# Designing a nanobody against ribonuclease P protein

The target is the ribonuclease P protein component from an unclassified Verrucomicrobiota bacterium: MIGDPGAVESRGSAARPDIGLPRARRLTRTSGFQEAYGQGRKFVGRYMVLFLRNGPDAALRLGVVTSRKVGGAVARNRARRRIREVFRHARPDLTGAEDVVLVARAARREPSLDELRADFLALADRAGLRSATP

The starting nanobody, numbered sequentially along its chain, is: QVQLVESGGGLVQPRGSLRLSCAASGFTFDDYVMSWYRQAPGKEREMVSTILFDGSFINYSDSVKGRFTISRDNAKNTVYLHMNSLKPEDTAVYYCNAENYDGNPWGQGTQVTVSS

In silico complex, binder last:
């Protein structure tokens, strides 16, 4: 019963999704990003570009990149954090095992989290990451 | 309406060079991801290179990496593909593509032929 909160997820709670984004759910190696880009499966949204990466080690991991036009380090860190937040909450409802790379776009004004979420979900649908389940 | 017009194709000898251009009109060019694709006879269309909005992200297929260079001039609404060290296997119709959240227009293509 007693376990490290960071090592064991509770399973007794009703329908609580696992929204963690630990290192195992992150795509961090340069080769992984280059593989995603080279496979050519891209989907362009209003606020981000989604690339899929297939491979034997794919595990529905997230890599986040920001365009230099997003701004300085503070703005880029904020953009990455907001995209990770959107992905974390959506991840339990995603299907398949392909890794996802999201490239944050510069926007004329900062989108709300709801706008980012809607954009990501539309991209996920186009990419086949969500099943059309009745 | 978004329109894309490719130019610069032609016949070239092996190890020669060509520069393709794609002029875009009818949209805010800065908002589009620009790509070059190619299709050889009897083969599927394949990605050659992609350049994101501000030019800070660029990708090449393995078959052209190190030989081709993509660039964009947002003031002129134009994307370029500078092709060096051309090989017979680069022979194809080259297509310009623009993509954003709202659309995915294509050009009509320009023929590149690398003779042996």
């Amino acid at each position: 019963m007693i376990g490290d909160p960071g090592a064991v997820e509770s399973r007794g709670s009703a329908a609580r999704p696992d929204i963690g984004l630990p290192r195992a759910r992150r795509l961090t190696r340069t080769s992984g990003f280059q593989e995603a880009y080279g496979q050519g499966r891209k989907f362009v949204g209003r606020y981000m570009v989604l690339f899929l990466r297939n491979g034997p080690d794919a595990a529905l991991r997230l890599g986040v990149v920001t365009s230099r036009k997003v701004g300085g380090a503070v703005a880029r860190n904020r953009a990455r954090r907001r995209i990770r937040e959107v992905f974390r909450h959506a991840r339990p409802d995603l299907t398949g095992a392909e890794d996802v790379v999201l490239v944050a776009r510069a926007a004329r004004r900062e989108p709300s989290l709801d706008e980012l979420r809607a954009d990501f979900l539309a991209l996920a649908d186009r990419a086949g990451l969500r099943s059309a389940t009745p | 309406q978004v329109q894309l017009v490719e130019s610069g194709g032609g016949l070239v000898q092996p190890r020669g060079s060509l520069r393709l251009s794609c002029a875009a009109s009818g949209f805010t060019f800065d908002d589009y991801v620009m790509s070059w694709y190619r299709q050889a006879p009897g083969k599927e269309r394949e990605m050659v290179s992609t350049i994101l909005f501000d030019g800070s992200f660029i990708n090449y297929s393995d078959s052209v990496k190190g030989r081709f260079t993509i660039s964009r001039d947002n003031a002129k609404n134009t994307v370029y593909l500078h092709m060096n060290s051309l090989k017979p296997e680069d022979t194809a119709v080259y297509y310009c593509n623009a993509e954003n959240y709202d659309g995915n227009p294509w050009g009509q293509g320009t023929q590149v032929t690398v003779s042996s």

All structures and binding effects below are computed estimates that experiments would need to confirm.

## The CDR1 and CDR3 loops

Step 1 evaluates Asp31 to Glu in CDR1 with Asn100 to Ile in CDR3. This binder is predicted to bind far more weakly than the current lead, the starting design. In the lead, the backbone of Asp31 hydrogen-bonds to target Arg105, and Asn100 grazes target Val44. The variant has no reliable pose, and the effects of the longer acid and the branched hydrocarbon cannot be separated.

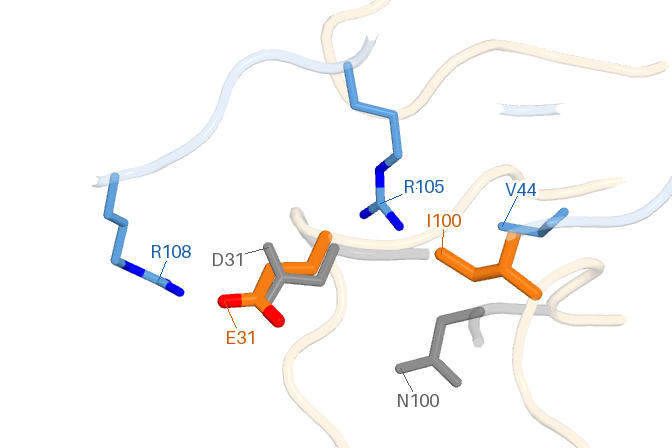
Asp31 to Glu and Asn100 to Ile are overlaid on the earlier pose, with old side chains gray, new ones orange, and target Val44, Arg105 and Arg108 blue. Throughout, dashed lines are the polar contacts of just the one model drawn; the text follows the consensus of the predictions, so the two can differ.

In step 2, Asn100 to Trp alone is likely to be very detrimental to binding. The light touch on target Val44 gives way to an uncertain placement of the whole nanobody. A marginal contact does not necessarily mean room for a large ring.

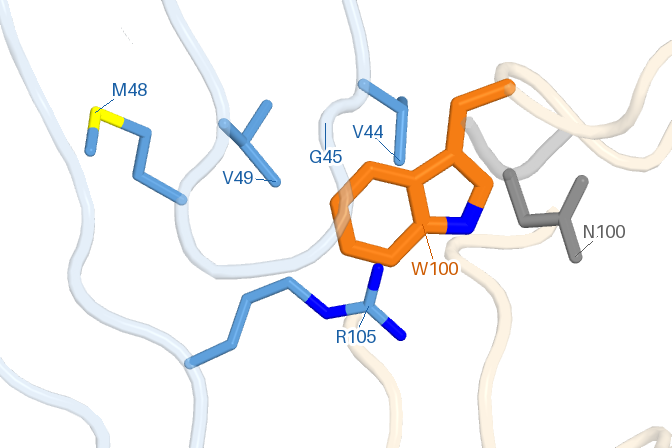
Asn100 to Trp is overlaid on the earlier pose near target Val44, Gly45 and Val49.

## CDR2 against the target's strands and loops

Step 3 compares a variant carrying Phe53 to Tyr and Phe57 to Val, both in CDR2, with the current lead. Its predicted binding is better, and both changes are carried forward. Tyr53 keeps the ring's packing on target Val49 and Arg105 but leaves Val44, while Val57 gives up the contact with target Tyr37. Elsewhere, binder Asp31 trades its backbone hydrogen bond for a salt bridge with Arg105, and binder Tyr101 gains a backbone-to-backbone hydrogen bond with Val44. The benefit may come from this resettling, though neither change can be credited alone.

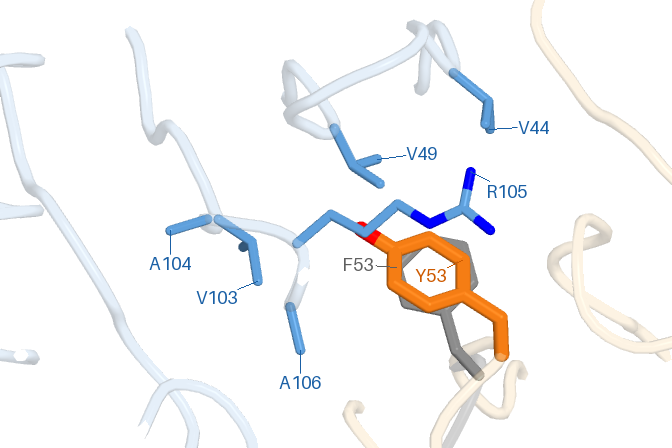
Phe53 to Tyr is shown with target Val44, Val49 and Arg105.

In step 4, the modeled complex suggests that Tyr53 to Arg greatly loosens binding. The ring that lay against target Val49 and Arg105 is gone, and no dependable pose remains. A flexible, positive side chain probably makes a poor neighbor for a valine and another arginine.

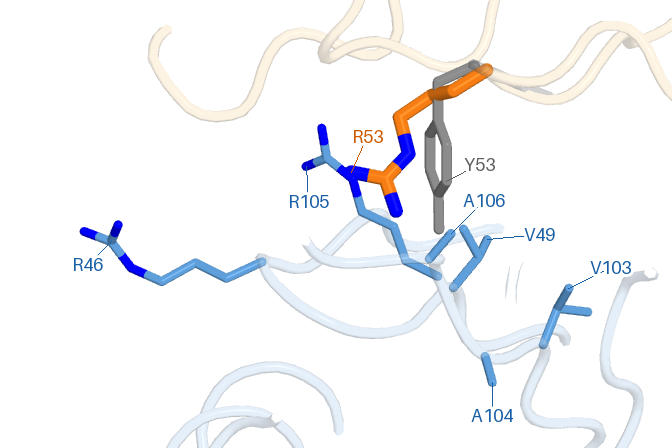
Tyr53 to Arg is overlaid on the earlier pose near target Val49, Ala104 and Arg105.

Step 5 tests Asp54 to Asn in CDR2. This binder is expected to bind much more weakly than the current lead. Asp54 hydrogen-bonds to target Ser67, rests against Lys69 and makes a backbone hydrogen bond with it. Asparagine has nearly the same shape, yet the model cannot settle the complex, suggesting that negative charge matters beside this lysine.

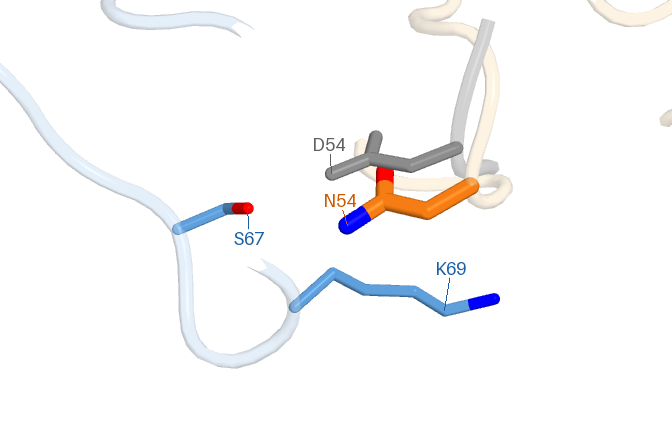
Asp54 to Asn is overlaid on the earlier pose beside target Ser67 and Lys69.

## CDR3 and the contacts around target Tyr37

In step 6, Asn100 to Gly is likely to harm binding severely. Asn100 only brushes target Val44 and Arg126, but removing its side chain leaves no trustworthy pose. Since bulk is also poorly tolerated, asparagine may help shape CDR3 for its neighbors.

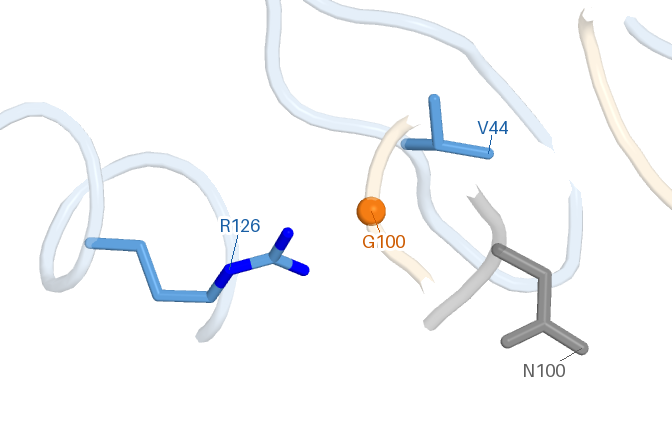
Asn100 to Gly is overlaid on the earlier pose near target Val44 and Arg126.

Step 7 weighs Asn59 to His in CDR2, together with Tyr101 to Asn in CDR3, against the current lead. Predicted binding is far worse. Asn59 lies against target Tyr37 and hydrogen-bonds to its backbone, while Tyr101 covers target Gly45 and Arg46 and bonds to the Val44 backbone. With both sites altered the placement is uncertain, and either change could be responsible.

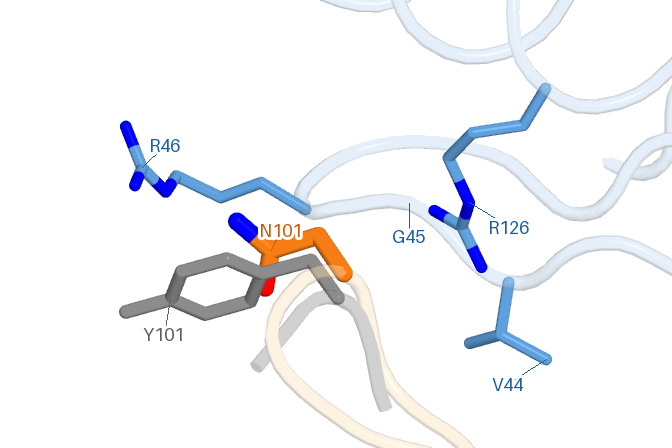
Tyr101 to Asn is shown with target Val44, Gly45 and Arg46.

In step 8, modeling suggests that Tyr53 to Phe with Glu99 to Asp loosens binding sharply. Glu99, in CDR3, forms salt bridges with target Lys42 and Arg126 and packs on Val44. Aspartate keeps the charge but shortens the reach, while phenylalanine removes the hydroxyl from the ring beside target Val49 and Arg105. No reliable pose shows which matters more.

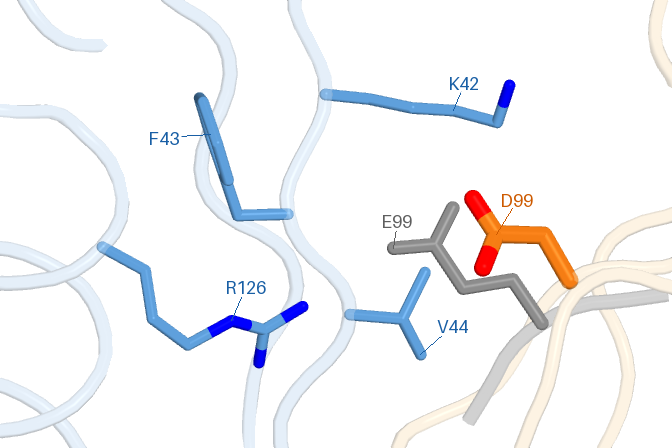
Glu99 to Asp is shown with target Lys42, Val44 and Arg126.

Step 9 evaluates Ile58 to Leu in CDR2. This binder is predicted to bind far more weakly than the current lead. Ile58 sits against Tyr37 on a target helix, whereas the leucine variant cannot be placed with confidence. The residues differ only in branching, and the contacts do not explain so large an effect.

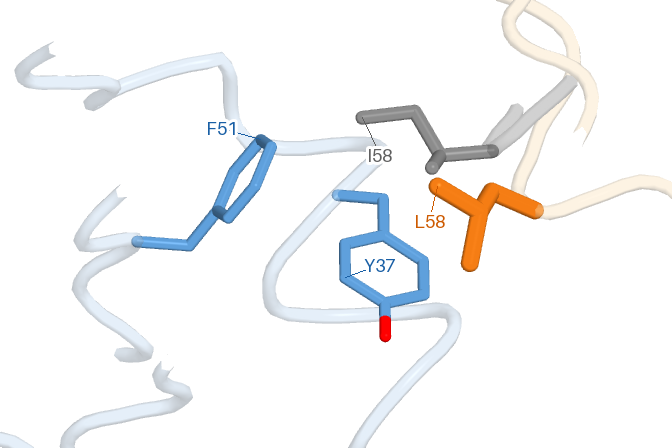
Ile58 to Leu is shown with target Tyr37 and Phe51.

In step 10, Val33 to Ala in CDR1 with Asn59 to Arg is likely to be highly unfavorable for binding. Val33 packs on target Lys42 and Val44, and Asn59 engages target Tyr37. The variant has no settled pose. Reduced packing and added positive charge against a basic target are both plausible causes.

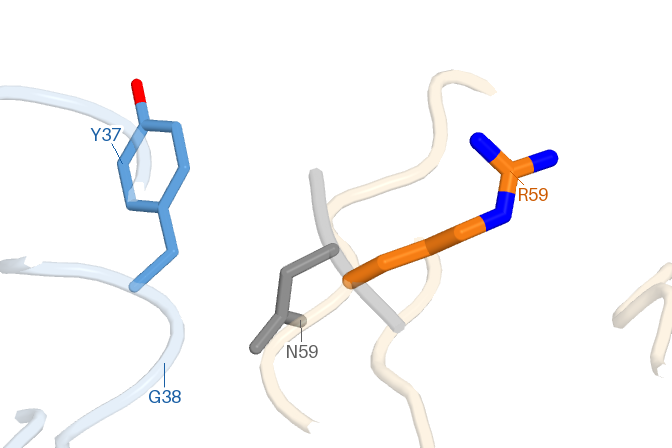
Asn59 to Arg is overlaid on the earlier pose beside target Tyr37 and Gly38.

Step 11 compares the Tyr101 to Gln variant with the current lead. Its computed binding is worse. Glutamine still lies on target Gly45 and Arg46, but the backbone hydrogen bond with Val44 disappears. Binder Tyr53 also slips off target Val49, although binder Asp31 regains its backbone bond to Arg105. A flat ring probably seats this loop better than a flexible amide.

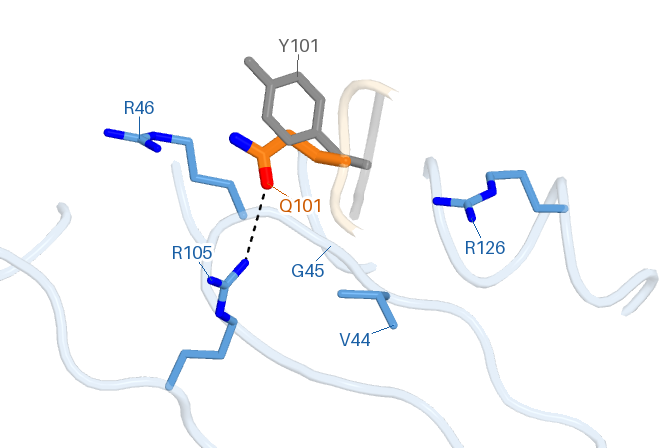
Tyr101 to Gln is shown with target Val44, Gly45 and Arg46.

In step 12, the modeled complex suggests that Ile58 to Thr with Glu99 to Asp loosens binding. Thr58 merely skims target Gln34 and Tyr37. Asp99 keeps the Lys42 salt bridge and Val44 packing but loses Arg126, as its shorter reach would suggest. Binder Tyr101 also loses its bond to Val44, and a new contact between binder Leu52 and target Val103 apparently does not compensate.

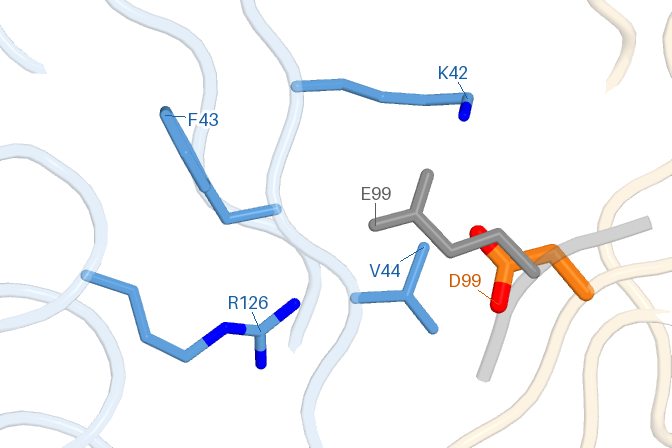
Glu99 to Asp is shown among target Lys42, Phe43, Val44 and Arg126.

Step 13 tests Asn100 to Val. This binder is expected to bind much more weakly than the current lead. Valine is close to asparagine in size, yet the pose again becomes unreliable. The faint contacts of Asn100 with target Val44 and Arg126 cannot account for this, so a role in loop shape remains a reasonable inference.

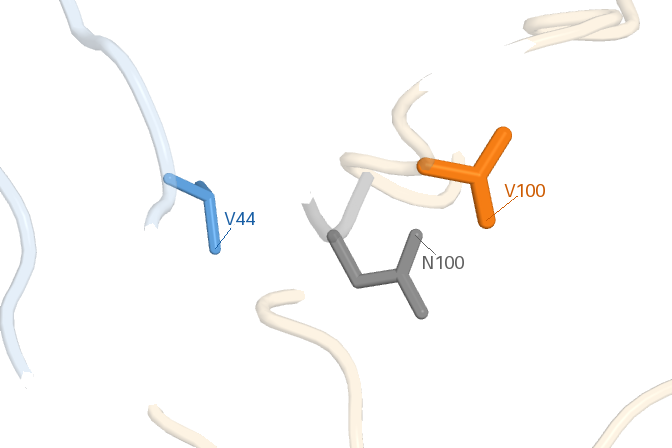
Asn100 to Val is overlaid on the earlier pose beside target Val44.

## CDR2 and the surface around target Val103

In step 14, Ser56 to Val in CDR2 is likely to benefit binding, and it joins the current lead. Serine had no lasting target contact, whereas valine packs on target Ser67. Binder Leu52 now also settles against target Val49, Phe51 and Val103, although binder Tyr101 loses its backbone bond to Val44. The small nonpolar side chain seems to help CDR2 fit against the hydrophobic strands.

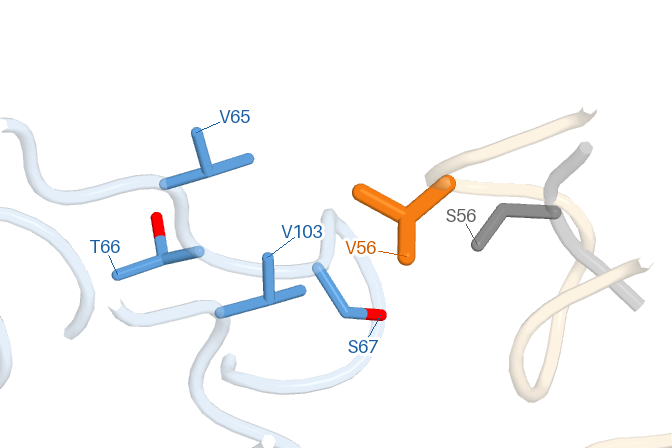
Ser56 to Val is shown with target Val65, Thr66, Ser67 and Val103.

Step 15 sets Leu52 to Val with Asn59 to Tyr, both in CDR2, against the current lead. Predicted binding is better, and both are kept. The shorter Val52 only grazes target Val49, Phe51 and Val103. Tyr59 gives up the hydrogen bond to the target Tyr37 backbone but spreads over Tyr37 and Gly38, while binder Tyr101 loses a hydrogen bond to Arg46. Glycine leaves an open helix surface that could suit a ring, but the gain belongs to the pair.

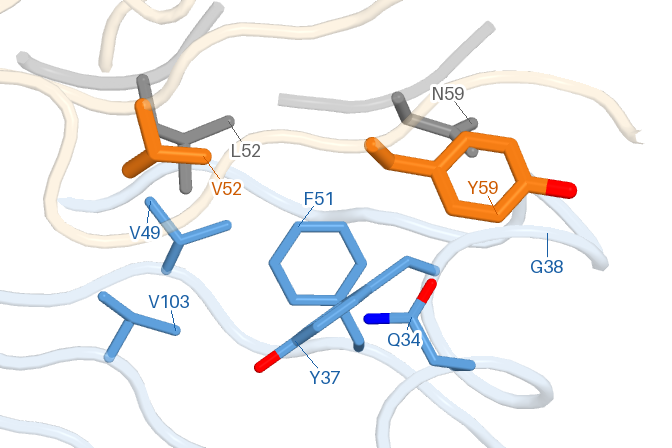
Asn59 to Tyr and Leu52 to Val are shown with target Tyr37, Gly38, Val49, Phe51 and Val103.

In step 16, modeling suggests that Tyr53 to Phe with Val57 to Pro greatly loosens binding. Phe53 keeps target Val49 and Arg105 but exchanges Ala104 for Val44. Val57 by now packs on target Tyr37 and Val103, and proline holds neither. Binder Val56 also leaves target Ser67. Proline's constrained backbone may distort CDR2, though the lost hydroxyl could contribute.

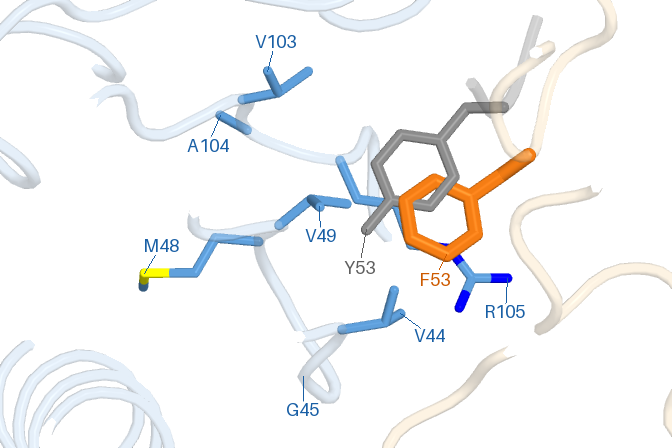
Tyr53 to Phe is shown with target Val44, Val49, Ala104 and Arg105.

## The whole interface

The best design comes from step 15 and carries Val52, Tyr53, Val56, Val57 and Tyr59: QVQLVESGGGLVQPRGSLRLSCAASGFTFDDYVMSWYRQAPGKEREMVSTIVYDGVVIYYSDSVKGRFTISRDNAKNTVYLHMNSLKPEDTAVYYCNAENYDGNPWGQGTQVTVSS

Its interface is modeled with confidence, and it is predicted to bind far better than the starting nanobody.

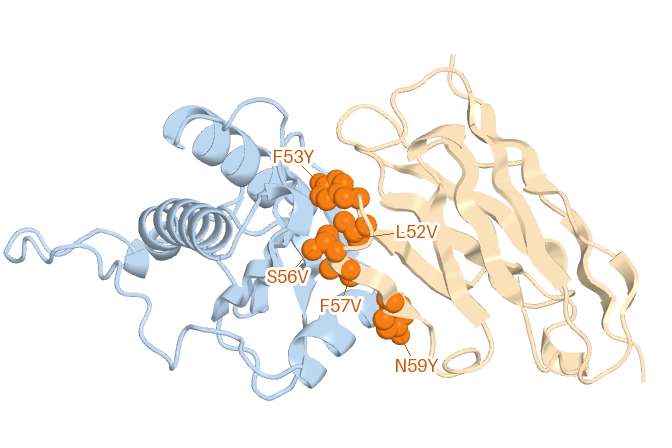
The final complex shows the target in pale blue and the binder in pale orange, with side chains that differ from the start as orange spheres.

Against this target, the predictions favor acidic side chains beside its basic residues. Binder Glu99 reaches both Lys42 and Arg126, binder Asp54 meets Ser67 and Lys69, and binder Asp31 rests on Arg105.

They also favor flat rings, with binder Tyr53 on Val49, Ala104 and Arg105, Tyr59 on Tyr37 and Gly38, and Tyr101 on Gly45 and Arg46. Compact nonpolar residues fill in between: binder Val33 against Lys42 and Val44, and Val56 and Val57 around Val103. Several of these preferences rest only on paired changes.

The predictions argue against neutralizing binder Asp54, placing arginine at 53 or glutamine at 101, and, less certainly, shortening Glu99 or putting proline at 57. Binder Ile58 and Asn100 are best left alone, since every variant that alters either is predicted to bind worse.